The target is a DUF1566 domain-containing protein from Celeribacter baekdonensis.

Target sequence: MTDQTSGLVWQRCAVGMEWAANESRCIGEPEGLDLNAAHDAAANAAGGWRVPTGAELETLLFDTCEGPKIDSTAFPNISSSDFGDGANFWTSTEAMPGMFYYFEFMHGYVDMHSPGFTLSALLVRDQ

Starting nanobody, numbered sequentially along the chain: DVQLVESGGGLVQPGGSLRLSCAASESIFSRYNLAWYRQGPGEQRELVAVIDIDGIPGYADSVKGRFTISRDNAKNMVYLLMSNLRPEDTAVYYCNRISYDPWGQGTQVTVSS

Here is the predicted structure of the unmutated complex.
């Protein structure tokens, strides 16, 4: 999915899920990944995919009254309704030595964790 | 409805030590990583230290080796032990979740001879 404002291309599903075009949604479950595993998943995906920076992932935050704080048209079921269950997404931005930012899309907040913690990943590439 | 309350600030000589405390509700303490920030005169607020709910700490380079963040799960408290304080550590110190509005009152730390 191409974001016209940034010119970035986003996968519509978290790593571990697959896009079902006939249903216009993601199928399966998000894979739990530490940060190195998220980078590995991006490297193993053909097409130049990578873990987004914090600034890039922040552009996906969307202030909604209902449901996840992300554009549900572009990302119709990328996050779960619960803490730590497909809702928390790694960035490649190091907030301080040994701590990397992640975004929680159900409530729309940023936090950070050591890279050995297990979260979900949403991949991005340049056009 | 639940506040994070900072305390323990004061005036201290260079090279001295001070322990800041942050009281949190059980719901905040058990759900979110907690951090100390500081804002010096005319400066932007900056992240100083973070502790995750598993007790793993992180520190800004400017304080690493001098400050220690810790948590007491029995009391729902987060602490910042500041050692070998310098005048540039003078700031209002805040306890909060990562980049979450609103902010508390903070606690003033002044390092001066």
């Amino acid at each position: 999915m191409t974001d016209q404002t940034s010119g970035l291309v986003w996968q519509r599903c978290a790593v571990g899920m697959e896009w079902a075009a006939n249903e216009s949604r993601c199928i399966g479950e998000p894979e739990g990944l530490d940060l190195n595993a998220a980078h590995d998943a991006a490297a193993n995906a053909a097409g130049g995919w990578r873990v987004p920076t914090g600034a890039e992932l922040e552009t996906l935050l969307f202030d909604t009254c209902e449901g996840p704080k992300i554009d549900s048209t572009a990302f119709p079921n990328i996050s779960s309704s619960d803490f730590g269950d497909g809702a928390n997404f790694w960035t490649s931005t190091e907030a301080m030595p040994g701590m990397f930012y992640y975004f929680e899309f159900m409530h729309g907040y940023v936090d950070m964790h050591s890279p050995g913690f297990t979260l979900s990943a949403l991949l991005v590439r340049d056009q | 409805d639940v506040q994070l309350v900072e305390s323990g600030g004061g005036l201290v000589q260079p090279g001295g030590s001070l322990r800041l405390s942050c009281a949190a509700s059980e719901s905040i303490f058990s759900r979110y990583n907690l951090a100390w920030y500081r804002q010096g005169p005319g400066e932007q607020r900056e992240l100083v230290a973070v502790i995750d709910i598993d007790g793993i700490p992180g520190y800004a380079d400017s304080v690493k080796g001098r400050f220690t963040i810790s948590r007491d799960n029995a009391k729902n408290m987060v602490y910042l032990l500041m050692s070998n304080l310098r005048p540039e550590d003078t700031a209002v110190y805040y306890c909060n979740r990562i980049s979450y509005d609103p902010w508390g009152q903070g606690t003033q730390v002044t390092v001066s001879s």

All structures and binding outcomes here come from computation, and none has been measured.

## Mutant 1: R31L and N33K

Checked computationally, R31L with N33K looks like a downgrade from the starting design, our baseline. In CDR1, these swaps remove a positive charge at 31 and add one at 33. Neither design settles into a reliable pose on the target, so there are no contacts to explain the result.

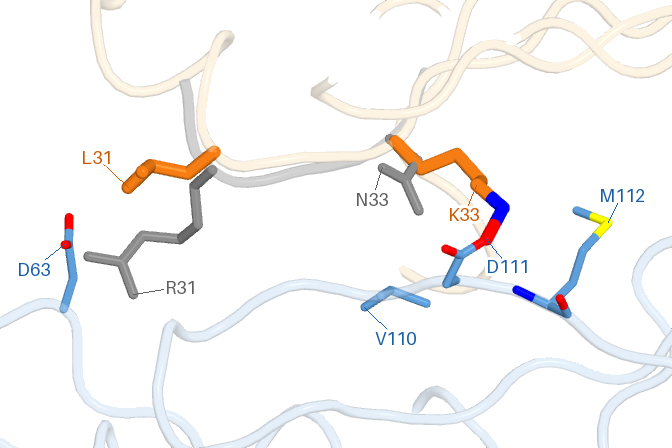
R31L and N33K near target Asp63, Val110, Asp111 and Met112, with the old binder laid onto the new pose, old side chains gray, new ones orange and target residues blue. Dashes in these pictures mark polar contacts in a single prediction; some don't hold up in repeat predictions, and the text doesn't count them.

## Mutant 2: Y32R

For Y32R, predicted affinity declines from the baseline. An aromatic ring in CDR1 gives way to a flexible, charged side chain. The pose remains uncertain, so we cannot say whether the ring is missed or the charge unwelcome.

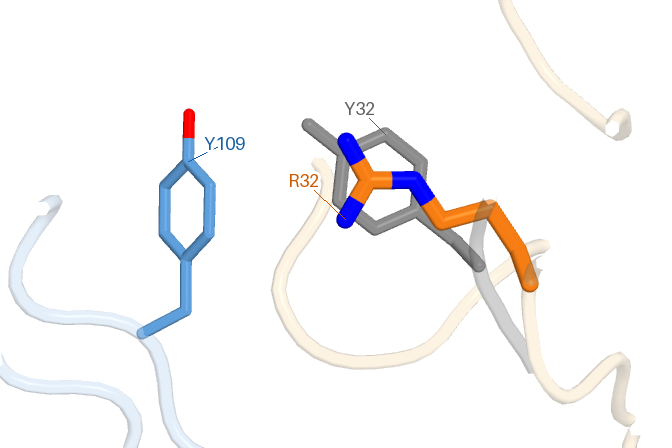
Y32R with target Tyr109.

## Mutant 3: V50T and G58S

According to the prediction, V50T with G58S makes the binder worse at holding the target. Both CDR2 positions gain a hydroxyl, with threonine keeping roughly the shape of valine. Without a trustworthy pose, neither swap can be singled out.

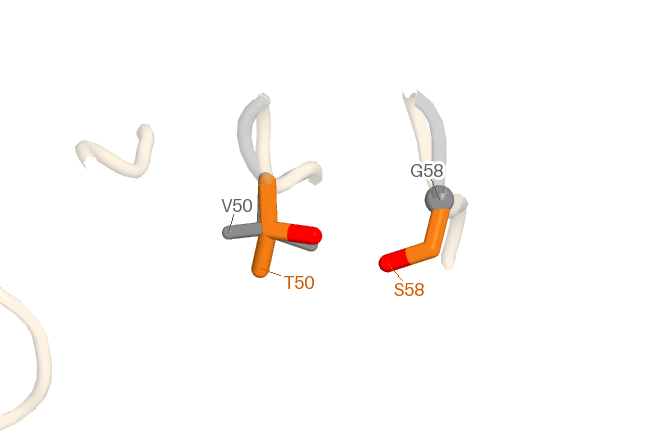
V50T and G58S, with the old binder laid onto the new pose and no target residue near enough to draw.

## Mutant 4: G58F and I98V

Introducing G58F and I98V lowers the expected affinity. The first puts a large ring in CDR2, and the second trims a methyl group from CDR3. The binder's placement is still unresolved, and so is the cause.

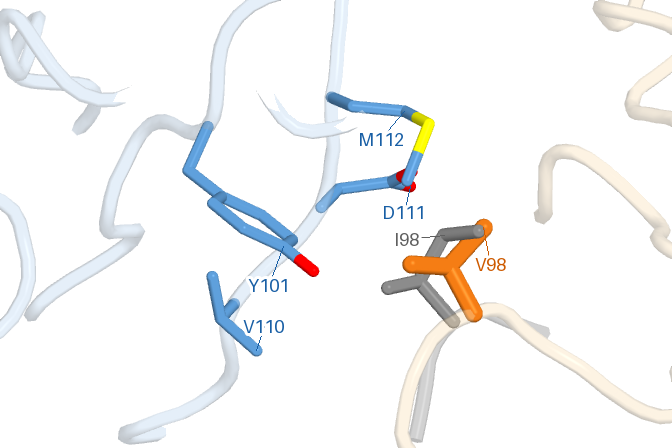
I98V with target Tyr101, Val110, Asp111 and Met112.

## Mutant 5: R31L and R97V

In the model, R31L with R97V looks like a step down. Arginines in CDR1 and CDR3 become hydrophobic residues, removing two positive charges, and no dependable pose emerges. R31L has now appeared in two poorer mutants, but never alone.

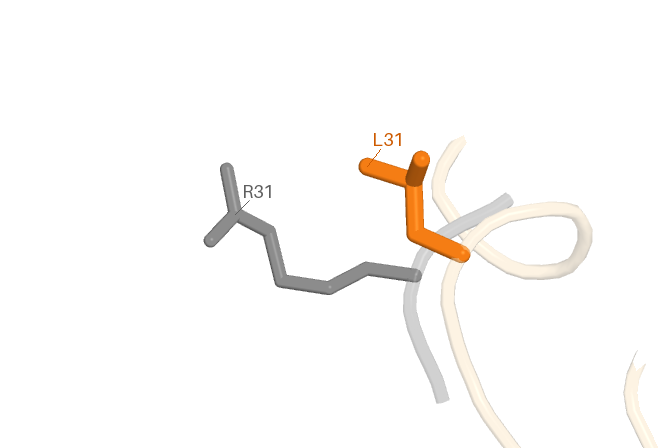
R31L, with the old binder laid onto the new pose and no target residue near enough to draw.

## Mutant 6: G58I

With G58I, computed affinity falls below the baseline. A branched side chain adds bulk to CDR2 and restricts a backbone that glycine leaves flexible. Either could matter, but the pose is too uncertain to tell.

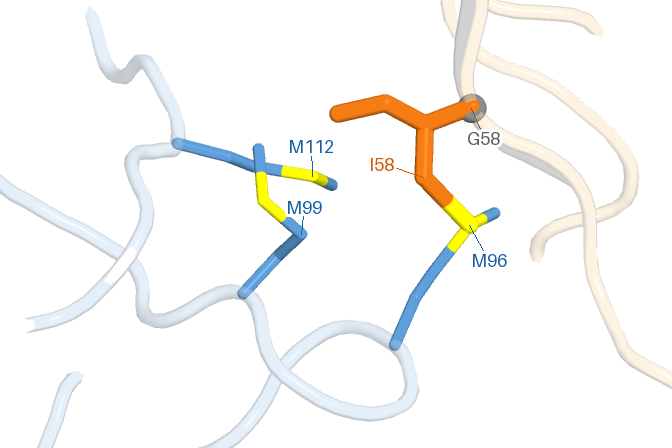
G58I with target Met96, Met99 and Met112.

## Mutant 7: V50M and G58M

The prediction for V50M with G58M is a weaker hold on the target. Methionine is flexible and can adapt to many hydrophobic surfaces, yet placing it at both CDR2 sites yields no convincing interface to interpret.

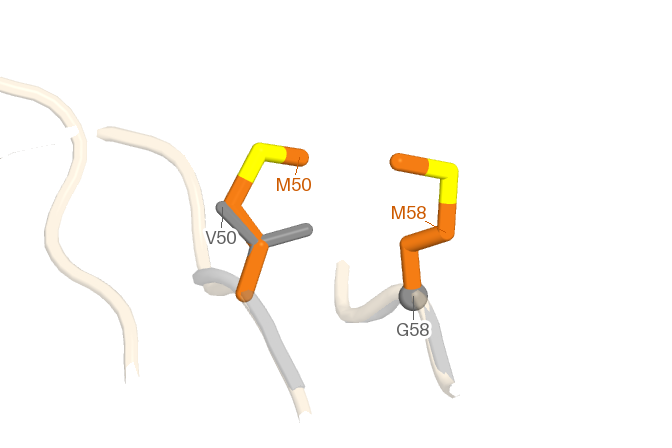
V50M and G58M, with the old binder laid onto the new pose and no target residue near enough to draw.

## Mutant 8: D52N and D54E

Introducing D52N and D54E reduces predicted affinity. One CDR2 acid becomes a neutral amide and the other grows longer. Again there are no reliable contacts to compare, and the starting design remains the baseline.

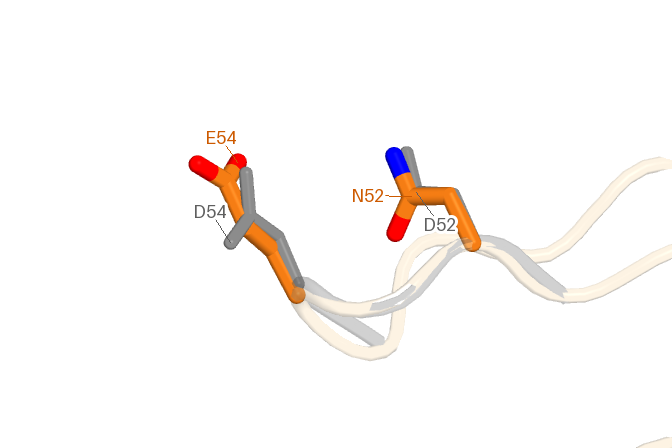
D52N and D54E, with the old binder laid onto the new pose and no target residue near enough to draw.

## Mutant 9: G58S and Y59L

Checked computationally, G58S with Y59L looks like an upgrade, and both swaps enter the baseline. A credible pose now appears, with CDR2 against a target loop. Binder Ser58 hydrogen-bonds to the backbone of target Pro97 and rests against Met99, while binder Leu59 only grazes target Met96 and Pro97.

A small polar residue plausibly suits this spot because it can reach the backbone without crowding the loop. Still, G58S did not rescue mutant 3, where it came with V50T, so we cannot credit serine alone.

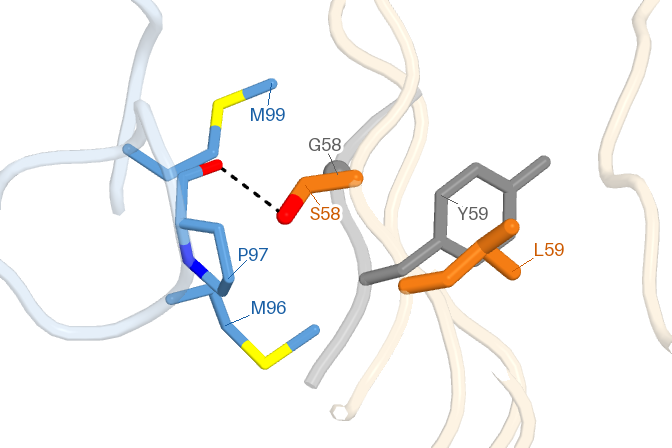
G58S and Y59L with target Met96, Pro97 and Met99.

## Mutant 10: N33S and L59Y

For N33S with L59Y, predicted affinity drops far below the baseline, and the pose becomes unreliable. In the baseline, binder Asn33 lies against target Asp111 and hydrogen-bonds to it and to the backbone of Met112, both on a strand. Serine may be too short to do the same. Binder Leu59 has little contact to lose, which casts suspicion on N33S without isolating it.

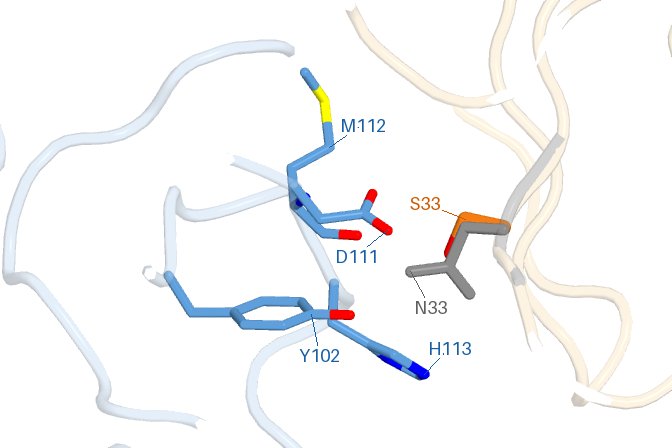
N33S laid onto the earlier design's pose, with target Tyr102, Asp111, Met112 and His113.

## Mutant 11: S99R

According to the prediction, S99R makes the binder better at holding the target, and it is carried forward. In CDR3, Ser99 only brushes target Val110. Arg99 packs against that valine and forms a salt bridge with target Glu58. Its length and charge apparently outweigh a loss elsewhere, the hydrogen bond from binder Asp52 to target His113.

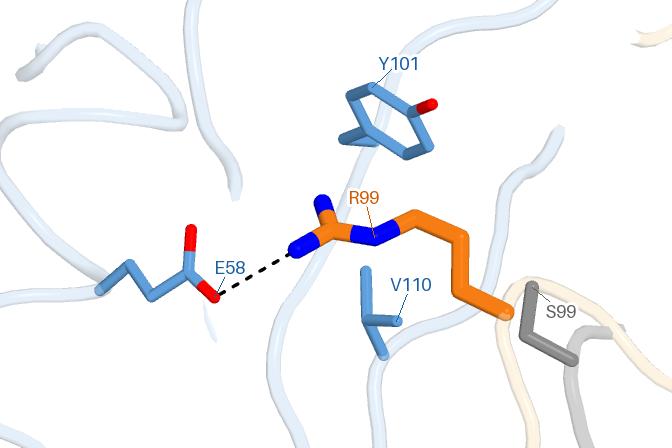
S99R with target Glu58, Tyr101 and Val110.

## Mutant 12: I53T and L59Y

Introducing I53T and L59Y greatly increases predicted affinity, giving a new baseline. In CDR2, Ile53 has no consistent target contact, whereas Thr53 uses a similar branched shape with a hydroxyl and hydrogen-bonds to target His113. The restored Tyr59, like leucine, just skims target Met96 and Pro97.

Other contacts improve too. Binder Asp52 regains its bond to His113 and packs against target Met99, and binder Asn33 adds a bond to target Tyr102. Threonine is the likelier contributor, though the swaps come together. Tyr59 is evidently tolerated, which strengthens the case against N33S in mutant 10.

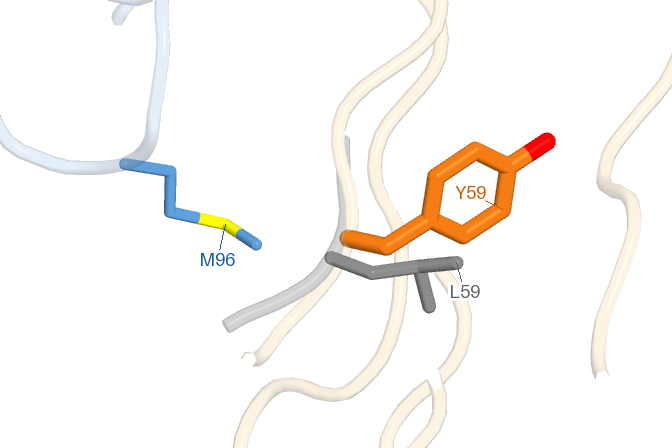
L59Y with target Met96.

## Mutant 13: N33S and L34I

In the model, N33S with L34I looks like a major downgrade, with no dependable pose. Binder Leu34 has no steady target contact, but Asn33 bonds to target Tyr102, Asp111 and the Met112 backbone. An amide can donate and accept hydrogen bonds over a span that serine probably cannot cover. L34I might also disturb the binder's own packing.

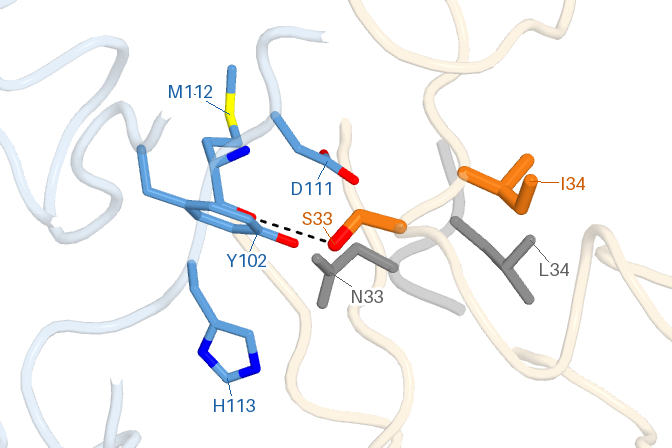
N33S and L34I with target Tyr102, Asp111, Met112 and His113.

## Mutant 14: T53V and Y59W

With T53V and Y59W, computed affinity declines sharply from the baseline. Valine puts a methyl in place of threonine's hydroxyl, and the bond to target His113 disappears. Trp59, despite its size, still only grazes target Met96 and Pro97.

Binder Asn33 also loses its bond to target Tyr102, and binder Asp52 loses its packing against target Met99 and its bond to the Ser114 backbone. This largely reverses the contact gains of mutant 12, suggesting that the hydroxyl helps seat the interface, although tryptophan may share the blame.

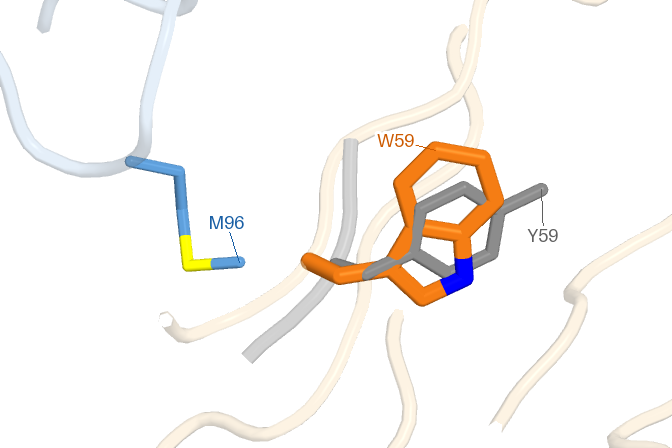
Y59W with target Met96.

## Mutant 15: V50L and T53K

The prediction for V50L with T53K is a much weaker hold, and the pose is no longer credible. In the baseline, binder Val50 nestles against target Met96, Met99 and Met112. Leucine may crowd this hydrophobic patch, while long, charged lysine is probably a poor substitute for threonine beside target His113. Either could account for the loss.

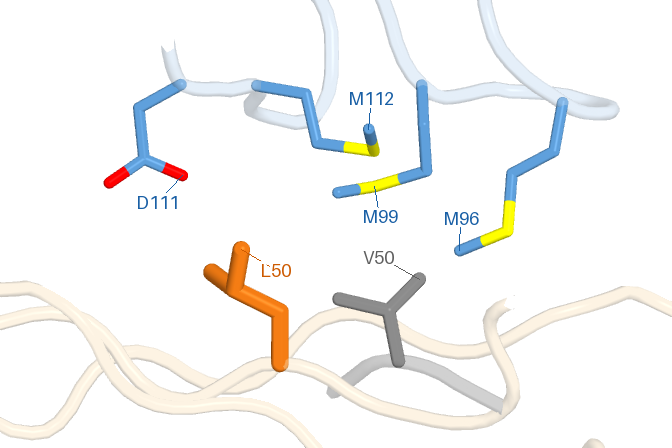
V50L with target Met96, Met99, Asp111 and Met112.

## Mutant 16: N33Q and Y100D

Introducing N33Q and Y100D greatly lowers expected affinity and leaves the binder's placement uncertain. Glutamine keeps the amide of Asn33 but extends it by a carbon, perhaps overshooting its partners around target Asp111. In CDR3, aspartate replaces the ring that packs against target Tyr109 with a small charged group. The two effects cannot be separated.

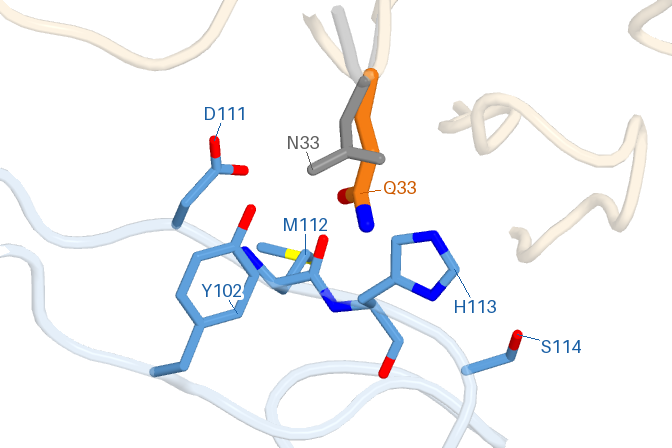
N33Q laid onto the earlier design's pose, with target Tyr102, Asp111, Met112, His113 and Ser114.

## Mutant 17: R99W and Y100W

Checked computationally, R99W with Y100W looks like a large downgrade, again without a reliable pose. In this baseline, binder Arg99 lies against target Val110, no longer showing its salt bridge, and binder Tyr100 lies against target Tyr109. Adjacent tryptophans may be too bulky to fit along this strand.

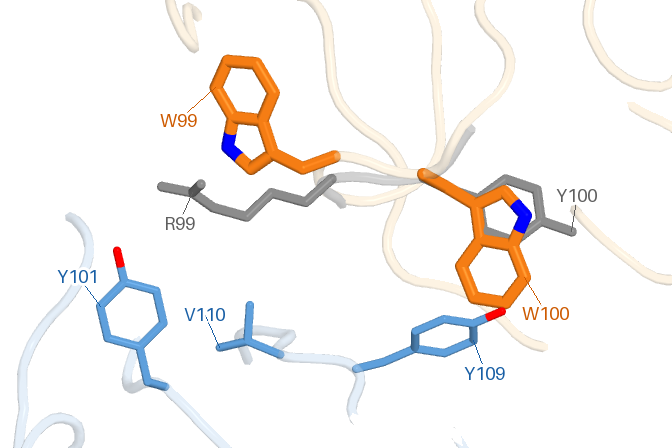
R99W and Y100W laid onto the earlier design's pose, with target Tyr101, Tyr109 and Val110.

## Mutant 18: V50A and R99I

For V50A with R99I, predicted affinity falls far below the baseline. The pose survives, but contacts thin out. Ala50 scarcely reaches the target methionines that valine packs against, and Ile99 gives up target Val110 for a faint touch on Tyr101. Binder Asp54 also loses its packing against target His113, as does binder Ile56 against target Met99. Both new side chains seem too short, though their shares of the loss are unknown.

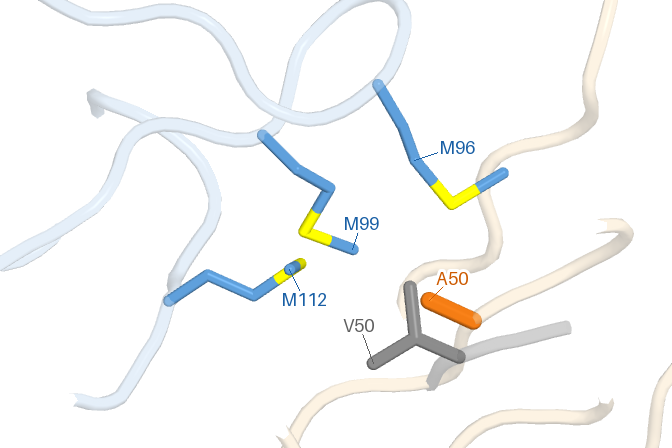
V50A with target Met96, Met99 and Met112.

## The resulting design and what the target favors

The best design overall is mutant 12, which differs from the start by I53T, G58S and S99R. It is predicted to bind far better than the start, with moderate confidence in the modelled interface.

Final sequence: DVQLVESGGGLVQPGGSLRLSCAASESIFSRYNLAWYRQGPGEQRELVAVIDTDGIPSYADSVKGRFTISRDNAKNMVYLLMSNLRPEDTAVYYCNRIRYDPWGQGTQVTVSS

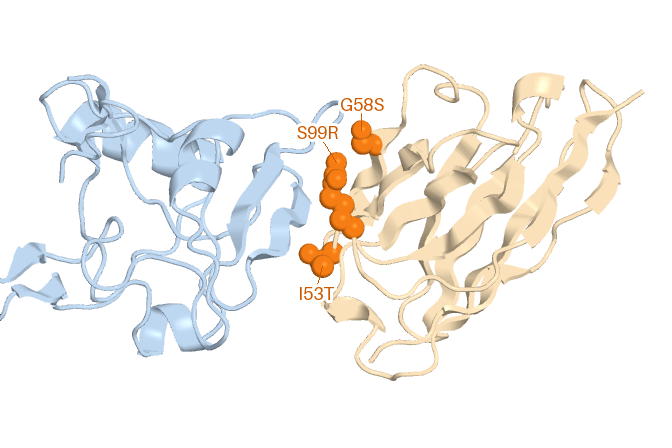
The final complex, with the target pale blue, the binder pale orange and the side chains that differ from the start as orange spheres.

The predictions favor moderately sized hydrophobic side chains against target Met96, Met99 and Met112. Binder Val50 touches all three, helped by framework Leu47, CDR2 Ile56 and CDR3 Ile98. At the edge of this patch, they favor a small hydroxyl-bearing residue, binder Ser58, bonded to the target Pro97 backbone. Nearby position 59 contributes little direct contact.

They also favor polar groups of the right length. Binder Asn33 bonds to target Tyr102, Asp111 and the Met112 backbone. Binder Asp52 and Thr53 bond to target His113, with Asp52 also reaching Ser114 and Asp54 resting against the histidine. In CDR3, the preferred pairing is a long, flexible Arg99 against target Val110 and an aromatic Tyr100 against target Tyr109.

The predictions argue against shortening or lengthening Asn33, resizing Val50, removing the hydroxyl at 53, and replacing Arg99 or Tyr100 with the residues tried here. Large hydrophobic residues at 58 also fare poorly, though only in designs with uncertain poses. Most of these cautions come from paired swaps, so they are firmer for the combinations than for any single residue.